User: What is the target, and where does the binder sit?

Advisor: It is a FabA/FabZ beta-hydroxyacyl-ACP dehydratase from Desulfocurvibacter africanus, an enzyme of fatty acid synthesis. The site is a largely hydrophobic stretch of strands, a helix and loops, bordered by charged residues. All structures and binding effects here are computed, not measured.

User: These are the sequences.

Target: MTLLPASKPLALPMDCQALVPHRGPMLLIDRLLSCQDKGGCVEARVVESNPFVDANGELEPLVTVELMAQAFAALKGYADLASGAEPSKGLLVSVRKVAASGRARVGDVLTINLAVKGEFDGFTVVEGEVRKNDKLLAAGSLKLWIPGRESVEEKP

Starting 75-residue minibinder: NSSSYGYHISAEQLRKILEIAKEEDGEDLNIAIAGGMTIEEAIELLEEHLAKLDENSEKYKTLNKAKKIRERVLQ

Modelled complex:
């Protein structure tokens, strides 16, 4: 599966609300900044209403995995929208090599950078990083499963 | 708008998923985040595909673990 359309018919940046169905406090990402052939960048501001911000104003560290997953959904949503395709459904089925350094806080503006590394056996592997400016806060390798694509690949 | 894309899990469900993954102590976090479906819908979809797969395949093992994590979230 390729995340990005052959051409770029829609202007960026684009509000992620238009690209994913998440709403209210569970929509953790704000804008799609870039979308290329094998990746992209998403921006997210940490707001006080974020359900994963603790009493000290700090974001729970493993929530960075959800940030990367939502960022992927935004890239996929953009690709679907730009190509006129029906929206896709998918599952994040594993994350490997999770690393975290420091914590985000209310008021921070984060960037989530994703790179599609490949597809195998019906899965898509995406490497992700969450940064505050130049500081790496988290990284991981996400494996996603999109059942509709799986069916196509398995029907010779 | 809310039915087409994305993830239909609550903050509480996400915390449970992350906690279960952390408890398993694996090098891999097997996290079951449903895109555009509820936990129950994701389980049904996984069961449907698992029935078609060789139980010894790596694909079966990956999808079955994703299903088991989701089942624990509902317990």
């Amino acid at each position: 599966m390729t995340l990005l359309p052959a051409s770029k018919p829609l202007a960026l940046p684009m509000d992620c609300q238009a690209l994913v169905p998440h709403r209210g406090p569970m929509l953790l990402i704000d804008r799609l900044l870039s979308c290329q052939d094998k990746g992209g960048c998403v921006e997210a501001r940490v707001v006080e209403s974020n359900p994963f911000v603790d009493a000290n104003g700090e974001l729970e560290p493993l929530v960075t995995v959800e940030l990367m997953a939502q960022a992927f959904a935004a890239l996929k949503g953009y690709a679907d929208l730009a190509s006129g395709a029906e929206p896709s459904k998918g599952l994040l089925v594993s994350v490997r090599k999770v690393a975290a350094s420091g914590r985000a806080r209310v008021g921070d503006v984060l960037t989530i950078n994703l790179a599609v590394k490949g597809e195998f056996d019906g899965f898509t592997v995406v490497e992700g990083e969450v940064r505050k400016n130049d500081k790496l806060l988290a990284a991981g390798s996400l494996k996603l499963w999109i059942p509709g694509r799986e069916s196509v690949e398995e029907k010779p | 708008n809310s039915s087409s894309y994305g993830y239909h899990i609550s903050a509480e469900q996400l915390r449970k998923i992350l906690e279960i993954a952390k408890e398993e102590d694996g090098e891999d976090l097997n996290i079951a985040i449903a895109g555009g479906m509820t936990i129950e819908e994701a389980i049904e979809l996984l069961e449907e595909h698992l029935a078609k797969l060789d139980e010894n395949s790596e694909k079966y093992k990956t999808l079955n673990k994703a299903k088991k994590i989701r089942e624990r979230v509902l317990q």

Each step changes the best design so far, the parent. Are Asn1→Met, Tyr5→Thr and Lys59→Arg tolerated without loss of affinity?

Advisor: Yes, predicted affinity is about unchanged, and the parent stays. Binder position 1 makes no steady contact, and position 5 loses target Pro21. Arg59 in helix 3 still packs against target Asp121 and Phe123, but lacks lysine's salt bridge to Glu150.

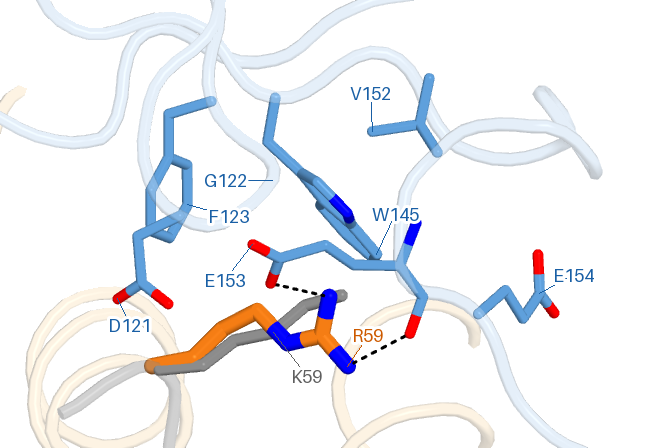
Lys59→Arg near target Asp121, Phe123 and Trp145, with the old side chain gray, the new one orange and target residues blue. Throughout, dashed lines are the polar contacts of just the one model drawn; the description keeps to bonds found in a majority of the models.

User: How would you describe the impact of Ser10→Tyr, Leu14→Gln and Ala66→Leu?

Advisor: Most likely negligible, so none is kept. Polar Gln14 in helix 1 gives up leucine's packing on target Phe52 and Glu66. Tyr10 now rests on target Met26 and Leu66 reaches target Leu91, perhaps compensating.

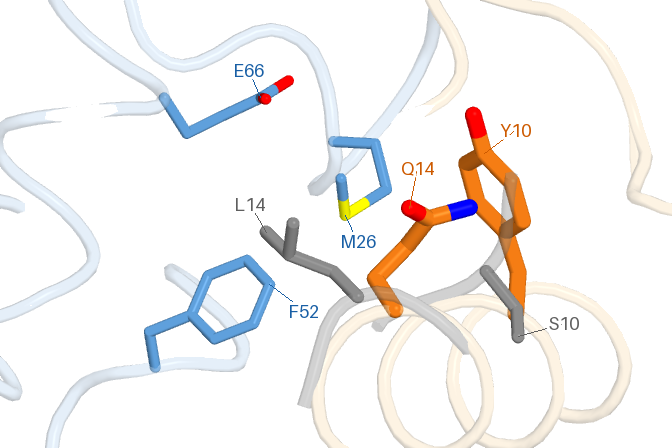
Leu14→Gln and Ser10→Tyr with target Met26, Phe52 and Glu66.

User: Do Arg15→Lys, Leu29→Gly and His49→Asn improve affinity?

Advisor: No, predicted affinity is steady, and the parent stands. Lys15 loses arginine's bonds to target Pro51 and Glu60, while Gly29, in the binder's strand, loses its backbone hydrogen bond to target Val95. Asn49 still meets target Trp145. A new hydrogen bond from binder Arg70 to the backbone of target Leu92 may offset the losses.

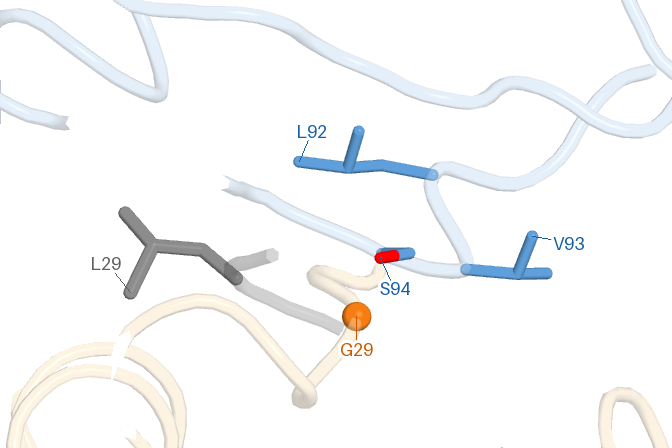
Leu29→Gly beside target Leu92, Val93 and Ser94.

User: Are Tyr7→Glu, Ile9→Phe and His49→Asn tolerated?

Advisor: Yes, predicted affinity even improves, making this the parent. The contacts don't explain it: loop residue Glu7 loses tyrosine's contact with target His22, position 9 still only grazes target Met26, and Asn49 keeps target Trp145.

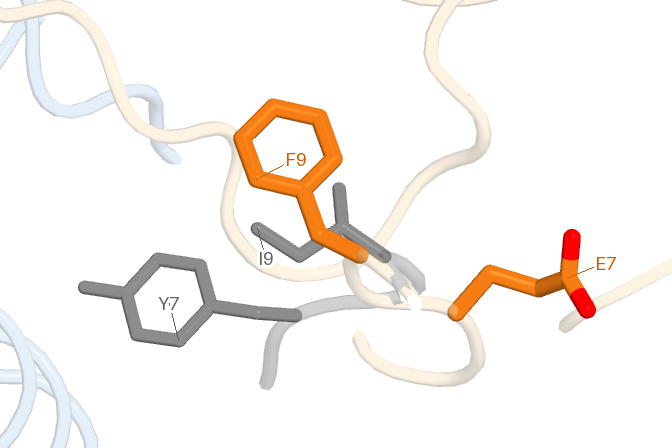
Tyr7→Glu and Ile9→Phe, with no target residue close enough to draw.

User: What impact do Glu7→Tyr, Arg15→Lys and Leu29→Ile have?

Advisor: Most likely negative, so they are dropped. Tyr7 only brushes the target, and Lys15 loses the hydrogen bond to target Pro51's backbone. Ile29 trades packing on target Leu62 for packing and a backbone bond with Val95. No single change can be blamed.

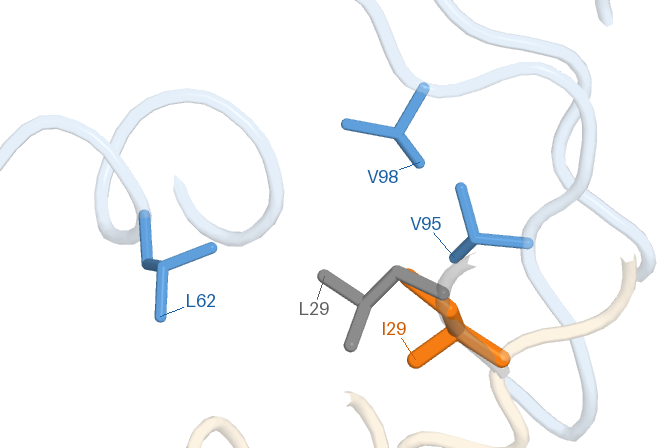
Leu29→Ile among target Leu62, Val95 and Val98.

User: Does Asn30→Glu improve affinity?

Advisor: No, predicted affinity drops. This strand residue now packs against target Ser94, but binder Asp28 loses its salt bridge to target Arg96, and binder Ile33 leaves target Glu66. The longer, charged side chain may unsettle its neighbours.

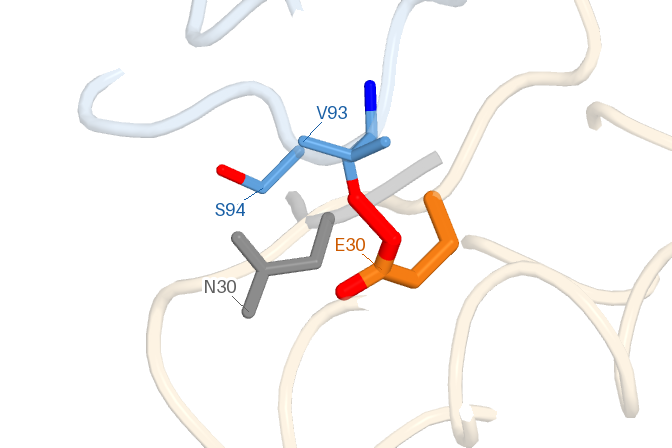
Asn30→Glu beside target Val93 and Ser94.

User: Are Glu7→Tyr, Leu29→Ile and Asn56→Asp tolerated?

Advisor: No, the prediction is weaker binding. Ile29 keeps target Leu62 and bonds to Val95's backbone, but loses Val98. Tyr7 skims target Pro21, and position 56 has no steady contact. Both sets containing Tyr7 and Ile29 fare worse, casting suspicion on that pair.

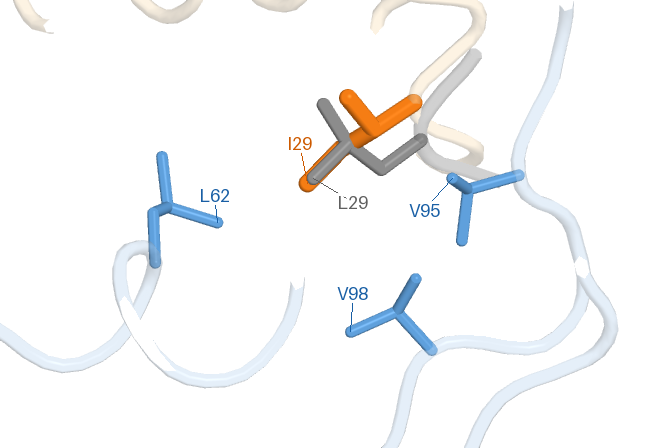
Leu29→Ile with target Leu62, Val95 and Val98.

User: How would you describe the impact of Gly6→Asn?

Advisor: Most likely negligible, leaving the parent in place. The new loop side chain just reaches target Pro21, the binder shifts, and its Ile31 stops packing on target Val95.

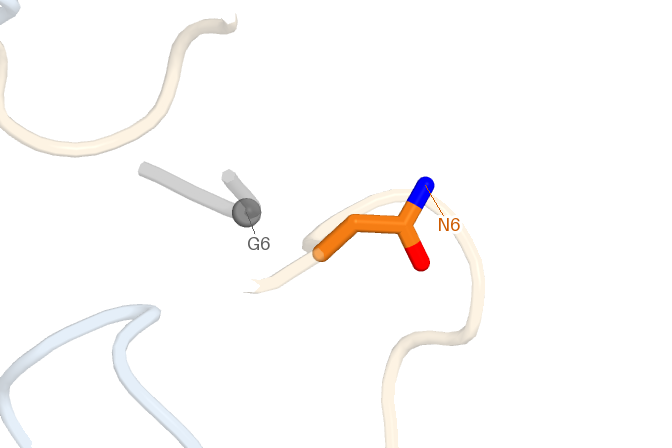
Gly6→Asn, with no target residue close enough to draw.

User: Does Glu7→Ile improve affinity?

Advisor: No, computed affinity falls. Neither side chain holds a steady target contact, so the interface offers no explanation. Glutamate may simply suit an exposed loop better than a hydrophobic residue does.

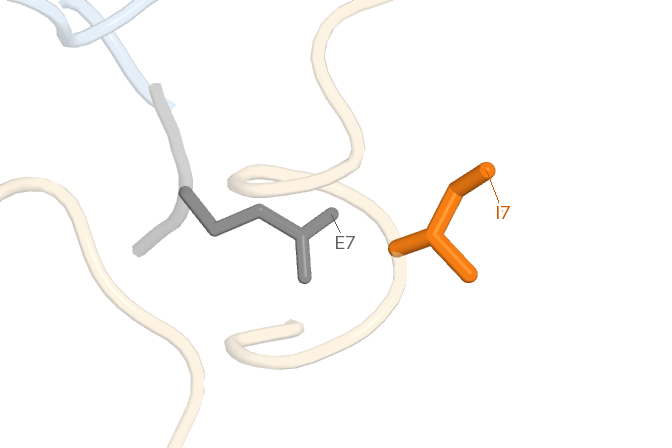
Glu7→Ile, with no target residue near enough to show.

User: Is Lys59→Glu tolerated?

Advisor: No, it is predicted to cost affinity. In the parent, lysine forms salt bridges with target Asp121 and Glu150 and a hydrogen bond to Asp121's backbone. Glutamate keeps only the packing on target Phe123 and brings negative charge near Asp121, so repulsion is a likely cause.

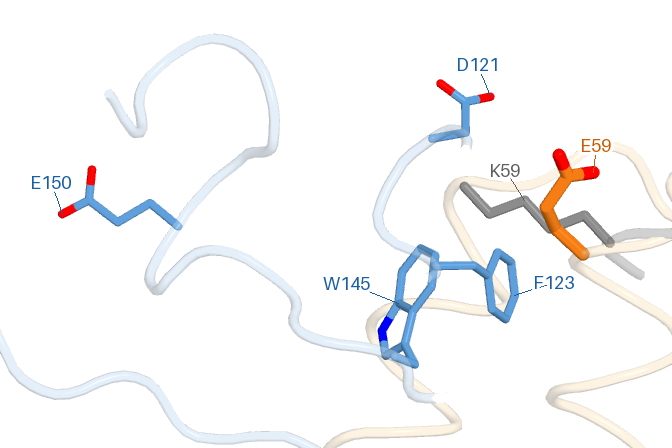
Lys59→Glu near target Asp121, Phe123 and Glu150.

User: What is the impact of Asp28→Ser, Asn30→Asp and Ile33→Arg?

Advisor: Most likely negative, so the parent stays. Ser28 loses the salt bridge to target Arg96, while Asp30 packs on target Ser94. Loop residue Arg33 bonds with target His22 and Glu66, but surrenders isoleucine's packing and backbone bond with Leu92. The new polar contacts apparently don't cover the losses.

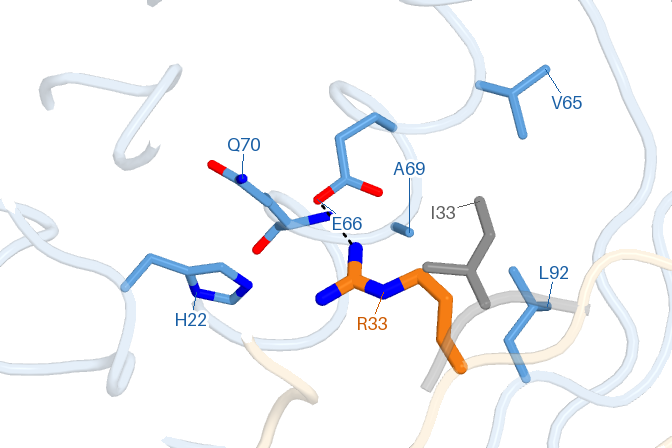
Ile33→Arg among target His22, Glu66, Ala69 and Leu92.

User: Do Arg15→Lys, Glu58→Ser and Arg70→Leu improve affinity?

Advisor: Yes, predicted affinity rises greatly, and this becomes the parent. Lys15 preserves arginine's contacts with target Pro51 and Phe52. In helix 3, Ser58 removes a negative charge near target Asp121, and Leu70 loses the bond to target Leu92, lying lightly against Leu91. Binder Ala11, Leu18 and Ile31 gain packing on target Met26, Val63 and Val93 respectively, though other packing is lost. Reduced repulsion and a better fit are plausible, but no change is isolated.

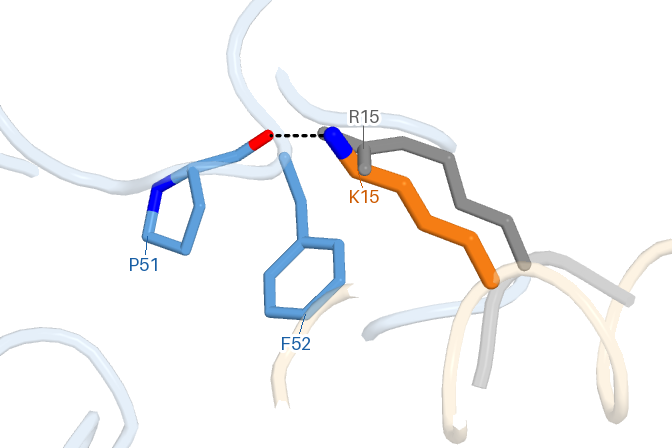
Arg15→Lys beside target Pro51 and Phe52.

User: Are Ile33→Lys, Ala34→Tyr and Leu63→Val tolerated?

Advisor: No, predicted affinity falls sharply. Lys33 bonds with target His22 and Glu66 and keeps the backbone bond to Leu92, but no longer packs against it. Tyr34 spreads over target Lys89 to Leu91, and the smaller Val63 retains target Phe123 and Trp145. Elsewhere, binder Leu18 and Ile31 lose packing, and binder Lys22 loses its salt bridge to target Glu60, suggesting a poorer overall fit.

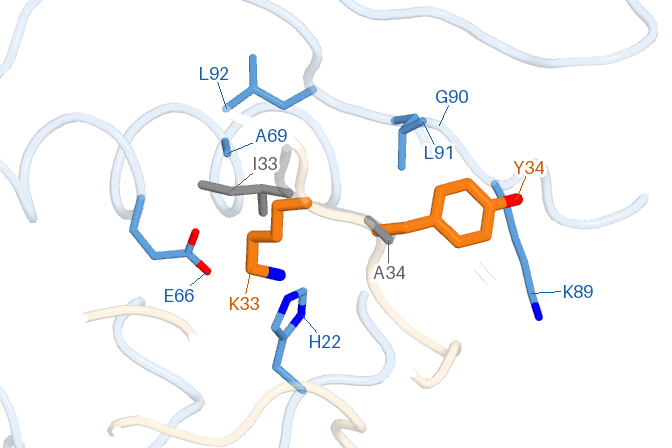
Ile33→Lys and Ala34→Tyr near target His22, Glu66, Lys89 and Leu92.

User: How would you describe the impact of Ala11→Ile, Leu46→Met and Lys59→Asn?

Advisor: Most likely negligible, so none carries forward. Ile11 swaps target Met26 for Pro25, and Met46 in helix 2 matches leucine's packing on target Leu91 and Trp145. Asn59 keeps target Phe123 and adds a hydrogen bond to Lys143. The binder's first loop gains contacts while its Lys15, Ile31 and Thr62 lose some, perhaps an even trade.

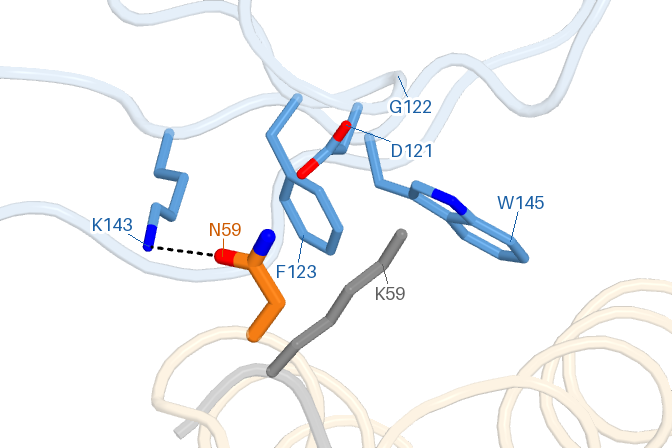
Lys59→Asn near target Asp121, Phe123 and Lys143.

User: Does Leu29→Phe improve affinity?

Advisor: Yes, predicted affinity improves, giving a new parent. Phenylalanine keeps the packing and backbone bond with target Val95 and also reaches Leu62. Its larger ring probably fills the hydrophobic space between the target's strand and helix better. Binder His8 and Ala34 also gain packing, while binder Gly35 and Met37 lose contact with target Gly90.

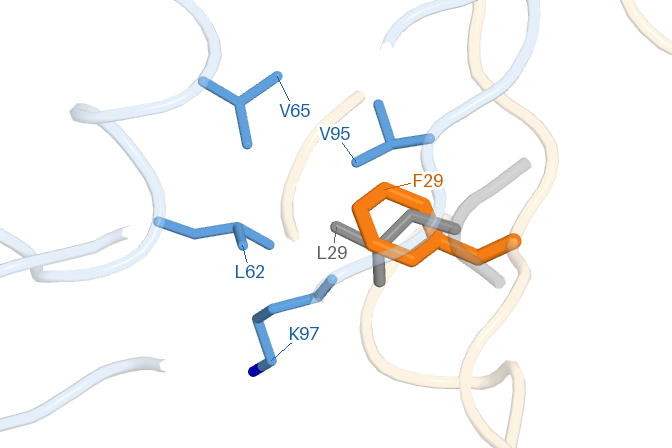
Leu29→Phe among target Leu62, Val65, Val95 and Lys97.

User: Are Tyr5→Glu, Ile31→Val and Lys59→Phe tolerated?

Advisor: Yes, with predicted affinity about unchanged, so the parent stays. Position 5 remains without steady contact, and Val31 preserves isoleucine's contacts with target Leu92 and Val93. Phe59 exchanges the salt bridge to target Glu150 for extra packing on Gly122 and Trp145.

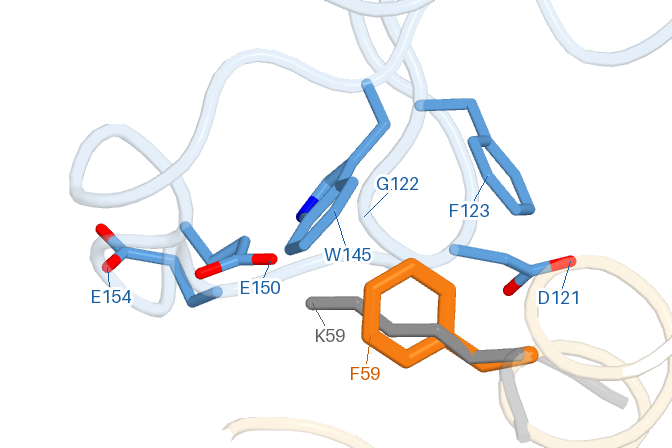
Lys59→Phe near target Gly122, Phe123, Trp145 and Glu150.

User: Which design is best overall?

Advisor: The one carrying Tyr7→Glu, Ile9→Phe, Arg15→Lys, Leu29→Phe, His49→Asn, Glu58→Ser and Arg70→Leu. It is predicted to bind far better than the start, with a confidently modelled interface.

Its sequence: NSSSYGEHFSAEQLKKILEIAKEEDGEDFNIAIAGGMTIEEAIELLEENLAKLDENSSKYKTLNKAKKILERVLQ

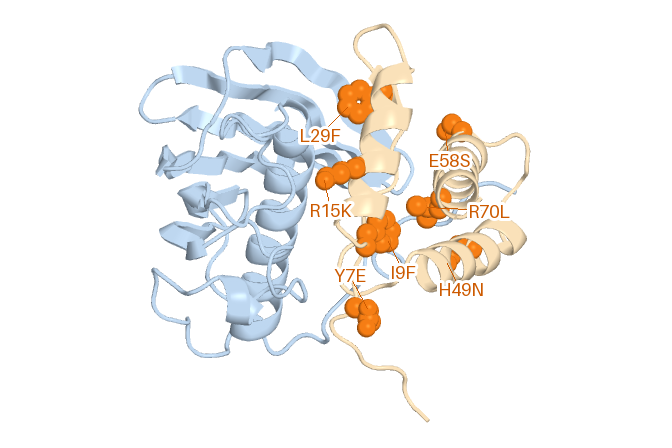
The final complex, with the target pale blue, the binder pale orange and side chains that differ from the start as orange spheres.

User: What does this target want from a binder?

Advisor: The predictions favor backbone pairing backed by hydrophobic packing. Binder positions 29, 31 and 33 hydrogen-bond to target Val95, Val93 and Leu92, with phenylalanine favored at 29, isoleucine or valine at 31, and isoleucine at 33. Binder Ala11, Leu14, Lys15 and Leu18 cover the patch around target Phe52 and Leu62, while binder Leu45, Leu46, Thr62 and Leu63 supply mostly nonpolar contact around target Phe123 and Trp145. At the edge, binder Asp28 lies against target Arg96, and binder Lys22 pairs with target Glu60.

Binder position 59 appears to accept positive, neutral polar or aromatic side chains, but not glutamate. The predictions also disfavor glutamate at 30, isoleucine in place of Glu7 and, less certainly because other changes came along, acidic Asp30 and long positive side chains at 33.